# Editing a minibinder against a Mycoplasmopsis meleagridis phospholipid-binding protein

The target was a phospholipid-binding protein from Mycoplasmopsis meleagridis, or possibly one domain of it.

Target sequence: MKITNYDYEITSNCFYEENSHTFLKNSAINTKGERFISFDLKWTKIKDAKSYALVLIDYEASRVIGQAFVHWIVANIKQNYLELGANINNKNIIQGLNSTVEGASDNRKGTIIECVPGGFKNNADKAADFFPPMPPDDRHLYTVKIYALDIEKINLENGYHLSELYEEMHNHIITEFETHFWFNPEGDK

Starting binder: MSEAERRRILEMILAALRRQLRWLRRMLRKVKELNGGGELTHSQRLTAEFFEDQIESYQEEYDEYAR

In silico complex, binder last:
Amino acid sequence: MKITNYDYEITSNCFYEENSHTFLKNSAINTKGERFISFDLKWTKIKDAKSYALVLIDYEASRVIGQAFVHWIVANIKQNYLELGANINNKNIIQGLNSTVEGASDNRKGTIIECVPGGFKNNADKAADFFPPMPPDDRHLYTVKIYALDIEKINLENGYHLSELYEEMHNHIITEFETHFWFNPEGDK
Amino acid sequence: MSEAERRRILEMILAALRRQLRWLRRMLRKVKELNGGGELTHSQRLTAEFFEDQIESYQEEYDEYAR
Repeated sequence: MKITNYDYEITSNCFYEENSHTFLKNSAINTKGERFISFDLKWTKIKDAKSYALVLIDYEASRVIGQAFVHWIVANIKQNYLELGANINNKNIIQGLNSTVEGASDNRKGTIIECVPGGFKNNADKAADFFPPMPPDDRHLYTVKIYALDIEKINLENGYHLSELYEEMHNHIITEFETHFWFNPEGDK
Repeated sequence: MSEAERRRILEMILAALRRQLRWLRRMLRKVKELNGGGELTHSQRLTAEFFEDQIESYQEEYDEYAR
């Protein structure tokens, strides 16, 4: 069955509308200690969903690093929302490796360091977390993807790769939907 | 491994680190040019700090290899 974006919503108290575009507020970019605080998200509750997964991706990062940048990977979400600071305070979720992880130094799967201006140097504990929009050049368009799942629990540990999440979700996705938002480093909200 | 091979490998590593440092410094410069080069906002400062931290990490690695 084909499901259109009009049937499903993804919202945040940290979004604002300007000229028919959705933006993330600059004030949503903040820290608690050395960790960034994830912004809140709420989406359409899906009948029969037992859990949700979320992926935040910047496909426009290809203009900066030659490829997409994964900002956040979350599974085992029990409700149709994530609270502000869920990356720090939600004890039910498991978080995968964002694209700041240093692949080569950790001897994991390949890194992009040698094929583009190297990677970043976050270790796995730091990268199994939310990384906020930080475009250095101009506004970027970000994608939030929600997967509604017919299983209660993904059996992975923090620090999983996006590919491992997809493997666990295979044949368990009830529906998936997405939204987009801009983040403008020169925005004033 | 021969001394010549070791020296060649070291030069490749240093060259890669120099390329990454140059790129990171360019990104930091782009951030600092926001707001027409004026004072950075809170979110822009966090972005700059991320690039500064990455530069520091790569510089430490470079210095370790360069002795």

All structures and binding outcomes here were computed, not measured.

## Trial 1: Phe50 to Asn

The starting design served as the first reference. Its Phe50, in helix 2, lay against target Phe120, Phe131 and Met134. Changing it to Asn gave a predicted loss. Asn50 still reached Phe131 and Met134 but not Phe120, and a small polar amide was probably a poor substitute for a ring among these hydrophobic side chains.

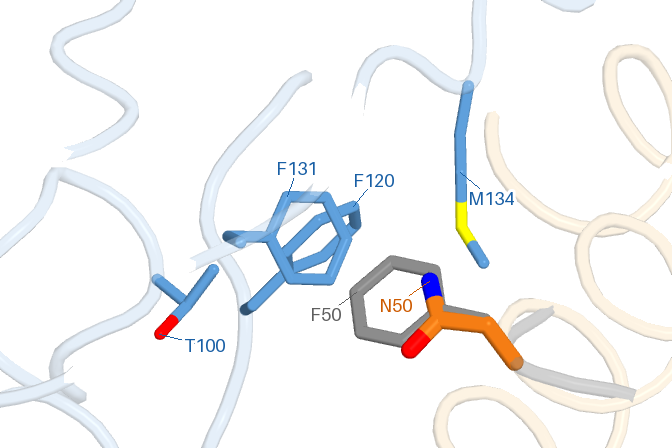
Binder Phe50 to Asn near target Phe120, Phe131 and Met134, with the old side chain gray, the new one orange and target residues blue. Throughout, dashed lines are the polar contacts of just the one model drawn; the text goes by what most predictions agree on, which may be fewer bonds.

## Trial 2: Gln44 to Met, Thr47 to Val, Tyr58 to Leu

In binder helix 2, Gln44 hydrogen-bonded to the backbone of target Pro185, and Thr47 touched Met134. Tyr58 bonded to the Gly119 backbone and leaned on Lys121. Predicted binding was sharply reduced, and the variant could not be placed reliably. All three edits removed polar groups, including two that had bonded to the target, but their effects could not be separated.

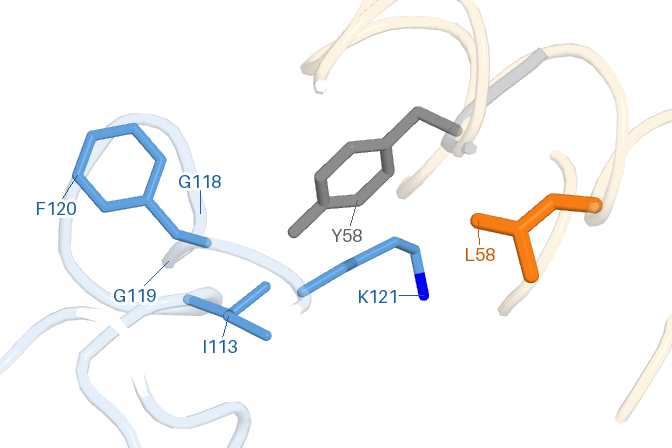
Binder Tyr58 to Leu near target Gly119, Phe120 and Lys121, with the variant laid onto the earlier design's pose.

## Trial 3: Phe50 to Lys

Lysine replaced the binder ring that sat among target Phe120, Phe131 and Met134. The edit was predicted to be strongly deleterious. No trustworthy complex emerged, plausibly because a charge would be costly to bury in this nonpolar patch.

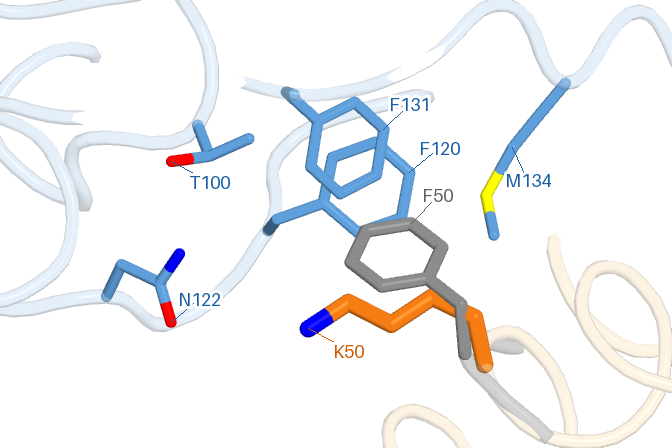
Binder Phe50 to Lys beside target Phe120, Phe131 and Met134.

## Trial 4: Gln44 to Phe

This time binder Gln44, the hydrogen-bond partner of the target's Pro185 backbone, was changed alone. The result was a large predicted loss, with the binding mode left uncertain. Phenylalanine could not make that bond and may also have been too bulky, though there was no dependable structure to check.

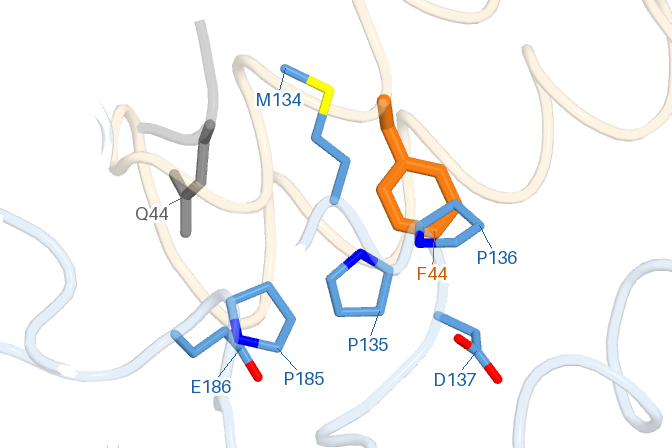
Binder Gln44 to Phe near target Pro136, Pro185 and Glu186, with the variant laid onto the earlier design's pose.

## Trial 5: Gln20 to Asn, Ser43 to Val, Thr47 to Met

Gln20, in binder helix 1, lay against target Pro117 and Gly118 and bonded to the backbone of Gly118 and Gly119. In helix 2, Ser43 touched Ile29 and Thr47 touched Met134. The variant outperformed the reference in silico and took its place, carrying all three edits forward.

Val43 now met target Asn26, Ile29 and Phe183, while Met47 stretched across Met134, Pro136 and Pro185. Asn20 only grazed the loop from Val116 to Gly118, and binder Asn35 lost a backbone bond to target Glu186. Broader hydrophobic coverage from helix 2 may have outweighed the lost bonds, but no edit was isolated.

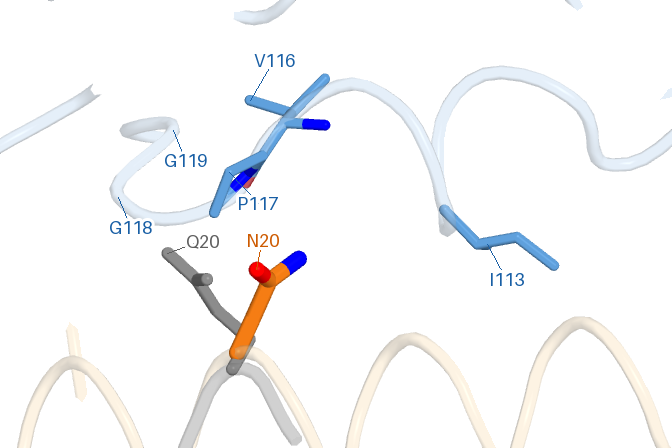
Binder Gln20 to Asn beside target Val116, Pro117, Gly118 and Gly119.

## Trial 6: Tyr58 to Phe

This edit removed the hydroxyl from binder Tyr58, which bonded to the target's Gly119 backbone and rested on Lys121. Predicted binding was essentially unchanged, so Tyr stayed. Phe58 lay against Gly119, Phe120 and Lys121, suggesting that ring packing could make up for the missing hydrogen bond.

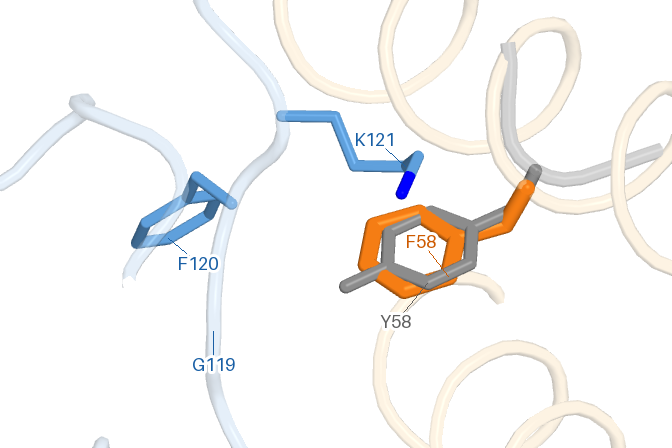
Binder Tyr58 to Phe with target Gly119, Phe120 and Lys121.

## Trial 7: Glu61 to Asp

Glu61, in binder helix 2, formed a salt bridge with target Lys121 while sitting near the negative Glu102. Shortening it was predicted to be neutral and was not adopted. Asp61 kept the bridge and had Glu114 as its acidic neighbor instead, so the electrostatic balance probably changed little.

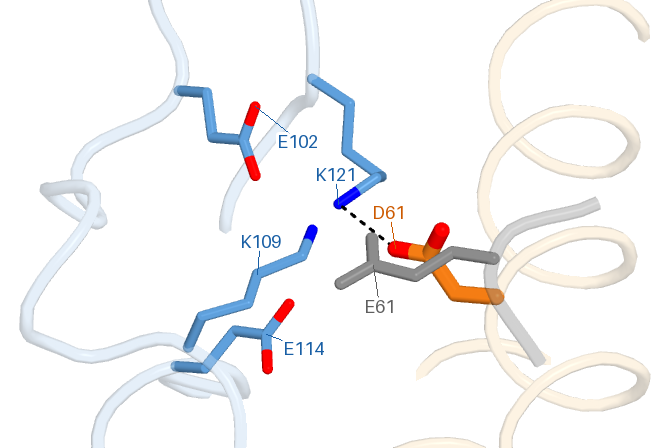
Binder Glu61 to Asp among target Glu102, Glu114 and Lys121.

## Trial 8: Arg19 to Ile

Arg19, in binder helix 1, had no consistent partner on the target. The variant performed about as well as the reference in silico, and Arg was retained. Ile19 found no lasting contact either, which likely explained why such different side chains were interchangeable.

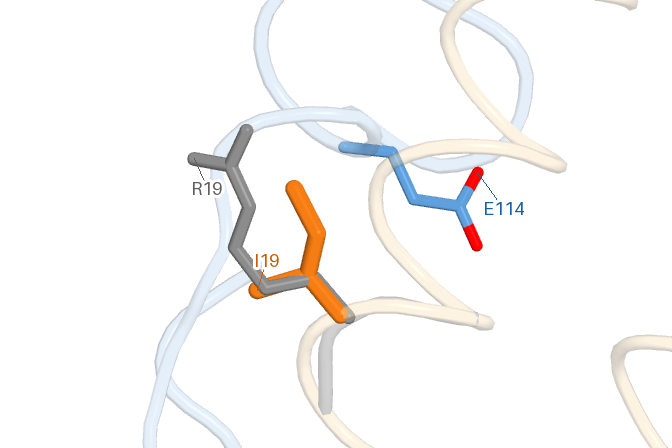
Binder Arg19 to Ile, shown with target Glu114.

## Trial 9: Trp23 to Met

The large ring of Trp23, in binder helix 1, contacted target Val64, Ile65 and Phe120. Replacing it produced a predicted gain, and the Met23 variant became the reference.

Met23 touched Ile65 and Gly118, and its neighbors picked up contacts. Binder Asn20 bonded to the target's Val116 backbone, Met27 reached Val64, and Lys30 reached Asp137, although Phe51 lost touch with Phe120. A slimmer, flexible hydrophobic side chain may have let helix 1 settle more snugly against the target.

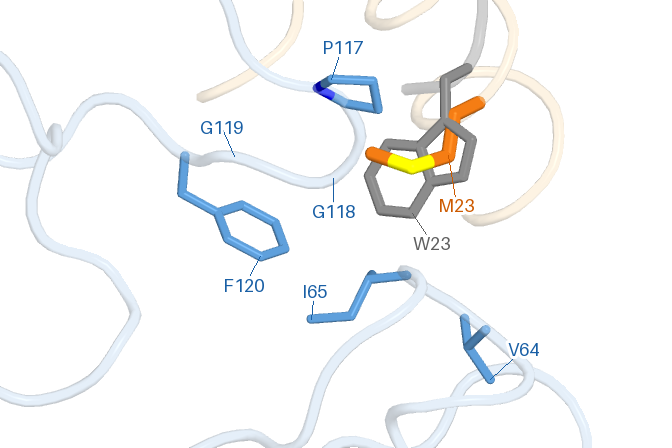
Binder Trp23 to Met near target Val64, Ile65, Gly118 and Phe120.

## Trial 10: Tyr58 to Phe, Glu61 to Ile, Tyr65 to Arg

These edits fell toward the end of binder helix 2. Tyr58 touched target Cys115, Gly119 and Lys121 and bonded to the Gly119 backbone. Glu61 paired with Lys121, near Glu102 and Glu114. Tyr65 both touched and hydrogen-bonded to Gly110 and Glu114. Together the edits reduced predicted binding and were dropped.

Phe58 lay along Gly119 to Lys121, Ile61 touched Lys121 without a charge to pair with it, and Arg65 made a salt bridge to Glu114. Since Phe58 had been neutral on an earlier reference, the lost Lys121 bridge or Gly110 contacts were the likelier causes.

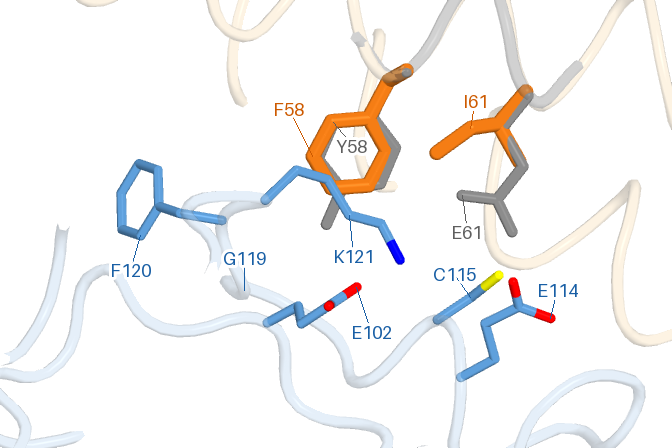
Binder Tyr58 to Phe and Glu61 to Ile near target Glu102, Glu114, Gly119 and Lys121.

## Trial 11: Tyr58 to Gln

Glutamine replaced the binder tyrosine that covered target Cys115, Gly119 and Lys121 and bonded to the Gly119 backbone. This variant underperformed in silico. Gln58 preserved the hydrogen bond and the Lys121 contact but no longer packed against Cys115 or Gly119, and binder Ile13 lost Gly110 and Thr111. Taken with the Phe result, this suggested that the ring mattered more than the bond.

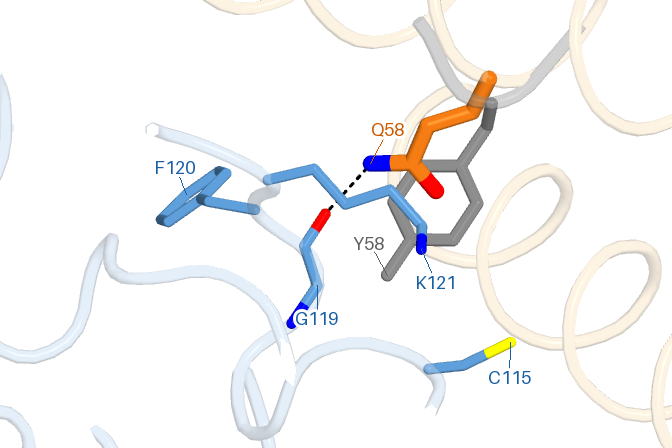
Binder Tyr58 to Gln beside target Cys115, Gly119 and Lys121.

## Trial 12: Met47 to Val

Binder Met47 spanned target Met134, Pro136 and Pro185. Predicted binding fell steeply with valine in its place. Val47 touched Phe36 and Met134 but neither proline, and binder Val31 also lost Pro136. The short, branched residue apparently lacked the necessary reach. This supported a role for Met47 in trial 5, although valine was not the original threonine.

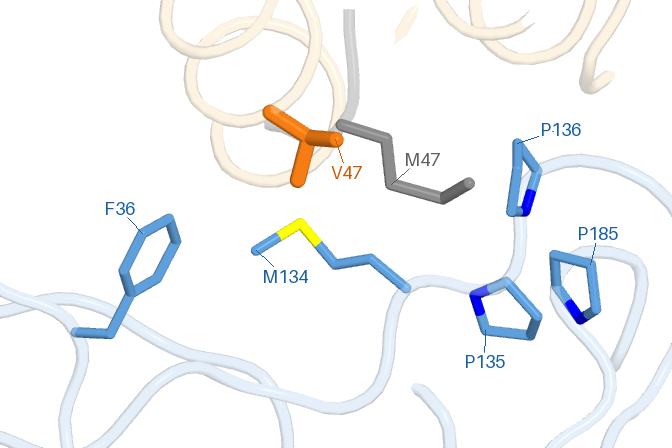
Binder Met47 to Val with target Phe36, Met134, Pro136 and Pro185.

## Trial 13: Phe51 to Met

Phe51, in binder helix 2, rested against target Pro136. Methionine there was predicted to be deleterious. Met51 still touched Pro136, so the local contacts did not explain the result. Binder Ile13, Leu17 and Asn20 each lost an interaction with the target, hinting that the rigid ring had helped to position helix 1.

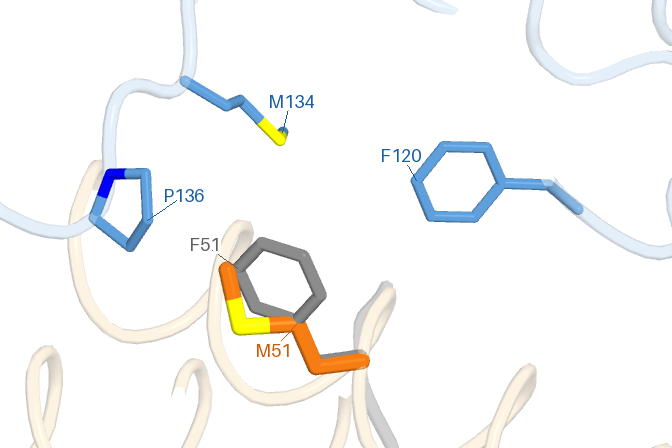
Binder Phe51 to Met near target Phe120, Met134 and Pro136.

## Trial 14: Ile13 to Val, Asn20 to Trp, Leu34 to Asp

Along binder helix 1, Ile13 touched target Gly110 and Thr111, Asn20 bonded to the backbone of Val116 and Gly118, and Leu34 touched Pro185. The combination brought a large predicted loss.

Val13 shifted to Cys115, and Trp20 spread over Ile65 and Pro117 to Gly119 without the backbone bonds. Asp34 ended up against the similarly negative Glu186. Binder Met23 lost its target contacts, and Gln44 its bond to Pro185. Crowding at position 20 and repulsion at 34 were both plausible causes, but neither was tested alone.

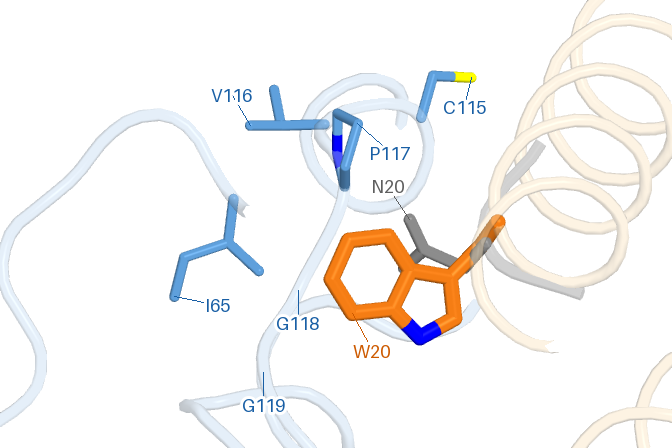
Binder Asn20 to Trp near target Ile65, Val116, Pro117 and Gly118.

## Trial 15: Ile13 to Lys

Here a lysine replaced binder Ile13, which lay against target Gly110 and Thr111. There was no clear predicted change, and the reference stood. Lys13 merely brushed Glu114, while binder Leu17 lost Cys115 and Tyr65 lost its bond to Gly110. These contacts at the edge of the interface seemed to contribute little.

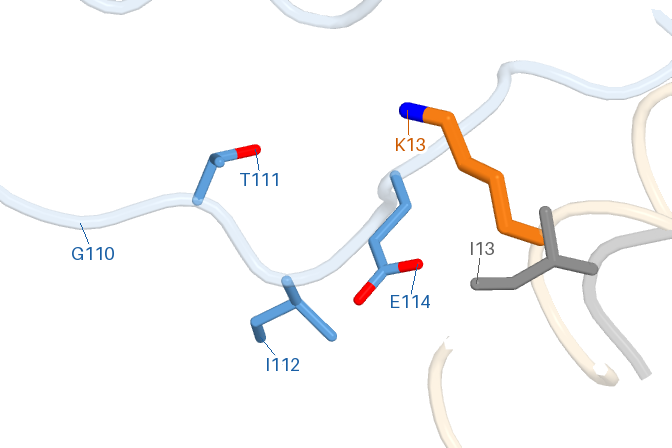
Binder Ile13 to Lys beside target Gly110, Thr111 and Glu114.

## Trial 16: Leu24 to Ile, Met27 to Trp, Phe51 to Gln

Binder Leu24 touched target Phe120, Met27 bridged Val64, Ile65 and Pro136, and Phe51 also met Pro136. The variant badly underperformed in silico and gave no credible bound arrangement. Added bulk at 27, a polar group at 51 or altered branching at 24 could each have disturbed this hydrophobic cluster.

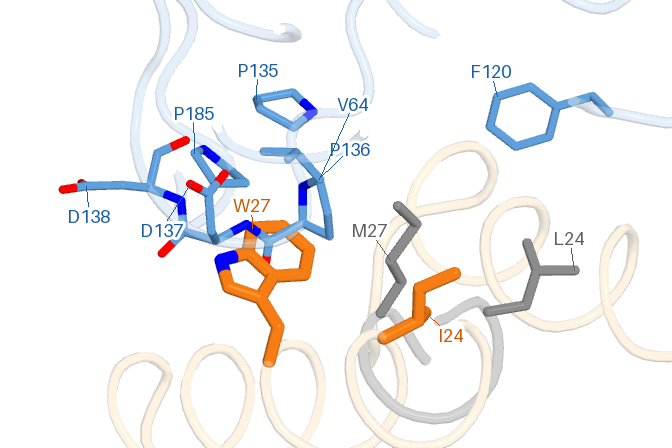
Binder Met27 to Trp and Leu24 to Ile near target Val64, Phe120 and Pro136, with the variant laid onto the earlier design's pose.

## Trial 17: Phe50 to Ser

In the current reference, binder Phe50 contacted target Thr100, Phe120, Phe131 and Met134. Serine was predicted to be highly deleterious. Ser50 kept only Met134, and binder Met12 and Ile13 lost their contacts with target residues 110 to 112. As with Asn and Lys, the likely problem was the removal of a large nonpolar surface from this pocket.

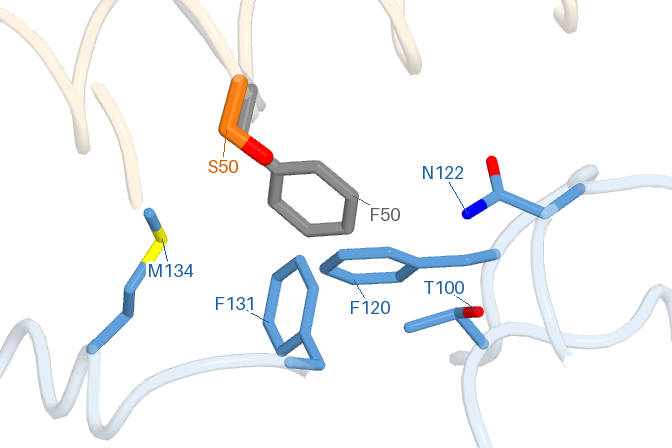
Binder Phe50 to Ser among target Thr100, Phe120, Phe131 and Met134.

## Trial 18: Leu24 to Ile, Gln44 to Lys, Phe50 to Val

Binder Leu24 touched target Phe120, Gln44 bonded to the Pro185 backbone, and Phe50 sat among Thr100, Phe120, Phe131 and Met134. With all three changed, predicted binding was greatly reduced.

Ile24 made no stable contact, Lys44 traded the backbone bond for a salt bridge to Glu186, and Val50 reached only Phe36 and Met134. Binder Asn20 also lost both backbone bonds. No single edit could be blamed, but losing two contacts with Phe120 fitted the earlier results at position 50.

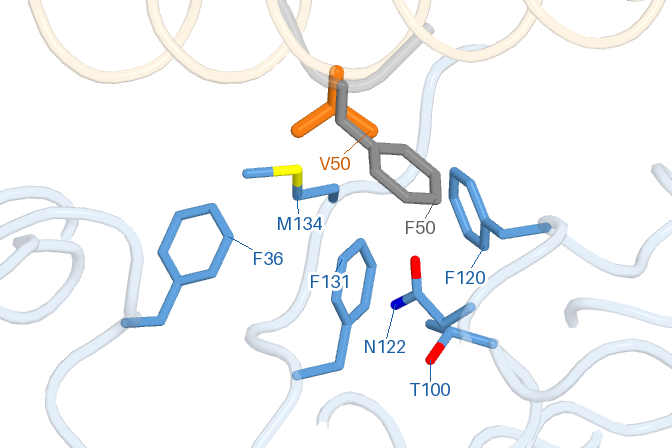
Binder Phe50 to Val near target Phe36, Phe120, Phe131 and Met134.

## The resulting design

The best design was the reference from trial 9, which combined Gln20 to Asn, Trp23 to Met, Ser43 to Val and Thr47 to Met. It outperformed the start in silico, and its interface was predicted with confidence.

Final binder: MSEAERRRILEMILAALRRNLRMLRRMLRKVKELNGGGELTHVQRLMAEFFEDQIESYQEEYDEYAR

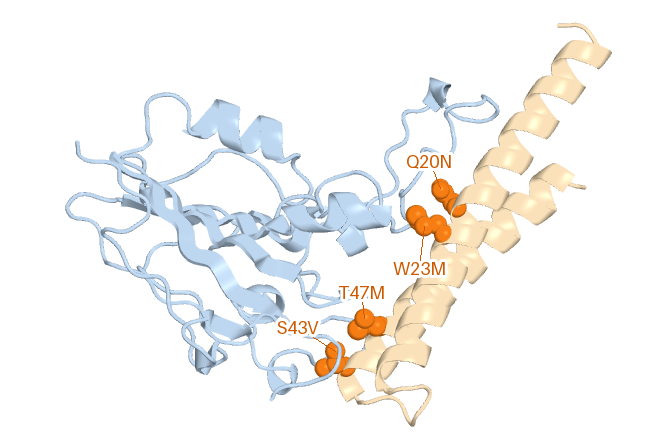
The final complex, with the target pale blue, the binder pale orange and the side chains that differ from the start as orange spheres.

## What this target wants from a binder

The predictions favored hydrophobic side chains fitted to a surface made mostly of loops. The clearest preferences were for Phe at binder position 50, against target Phe120, Phe131 and Met134, and for the long Met at 47, reaching Pro136 and Pro185. Phe was preferred to Met at 51, while Met was preferred to Trp at 23. Position 58 favored an aromatic ring beside Gly119 and Lys121, with the hydroxyl optional. Val43, Leu24 and Met27 added nonpolar contacts, but were only varied alongside other edits.

Around this core, the models favored keeping Gln44 for the Pro185 backbone. Less directly, they supported Asn20 along the Val116 to Gly118 loop and an acid at 61, either Glu or Asp, for Lys121. Positions 13 and 19 tolerated the changes tried.

The predictions argued against small, polar or charged residues at 50, Val at 47, Phe at 44 and Gln at 58. Trp at 20 or 27 and an acid next to target Glu186 also looked risky, though that evidence came only from combined edits.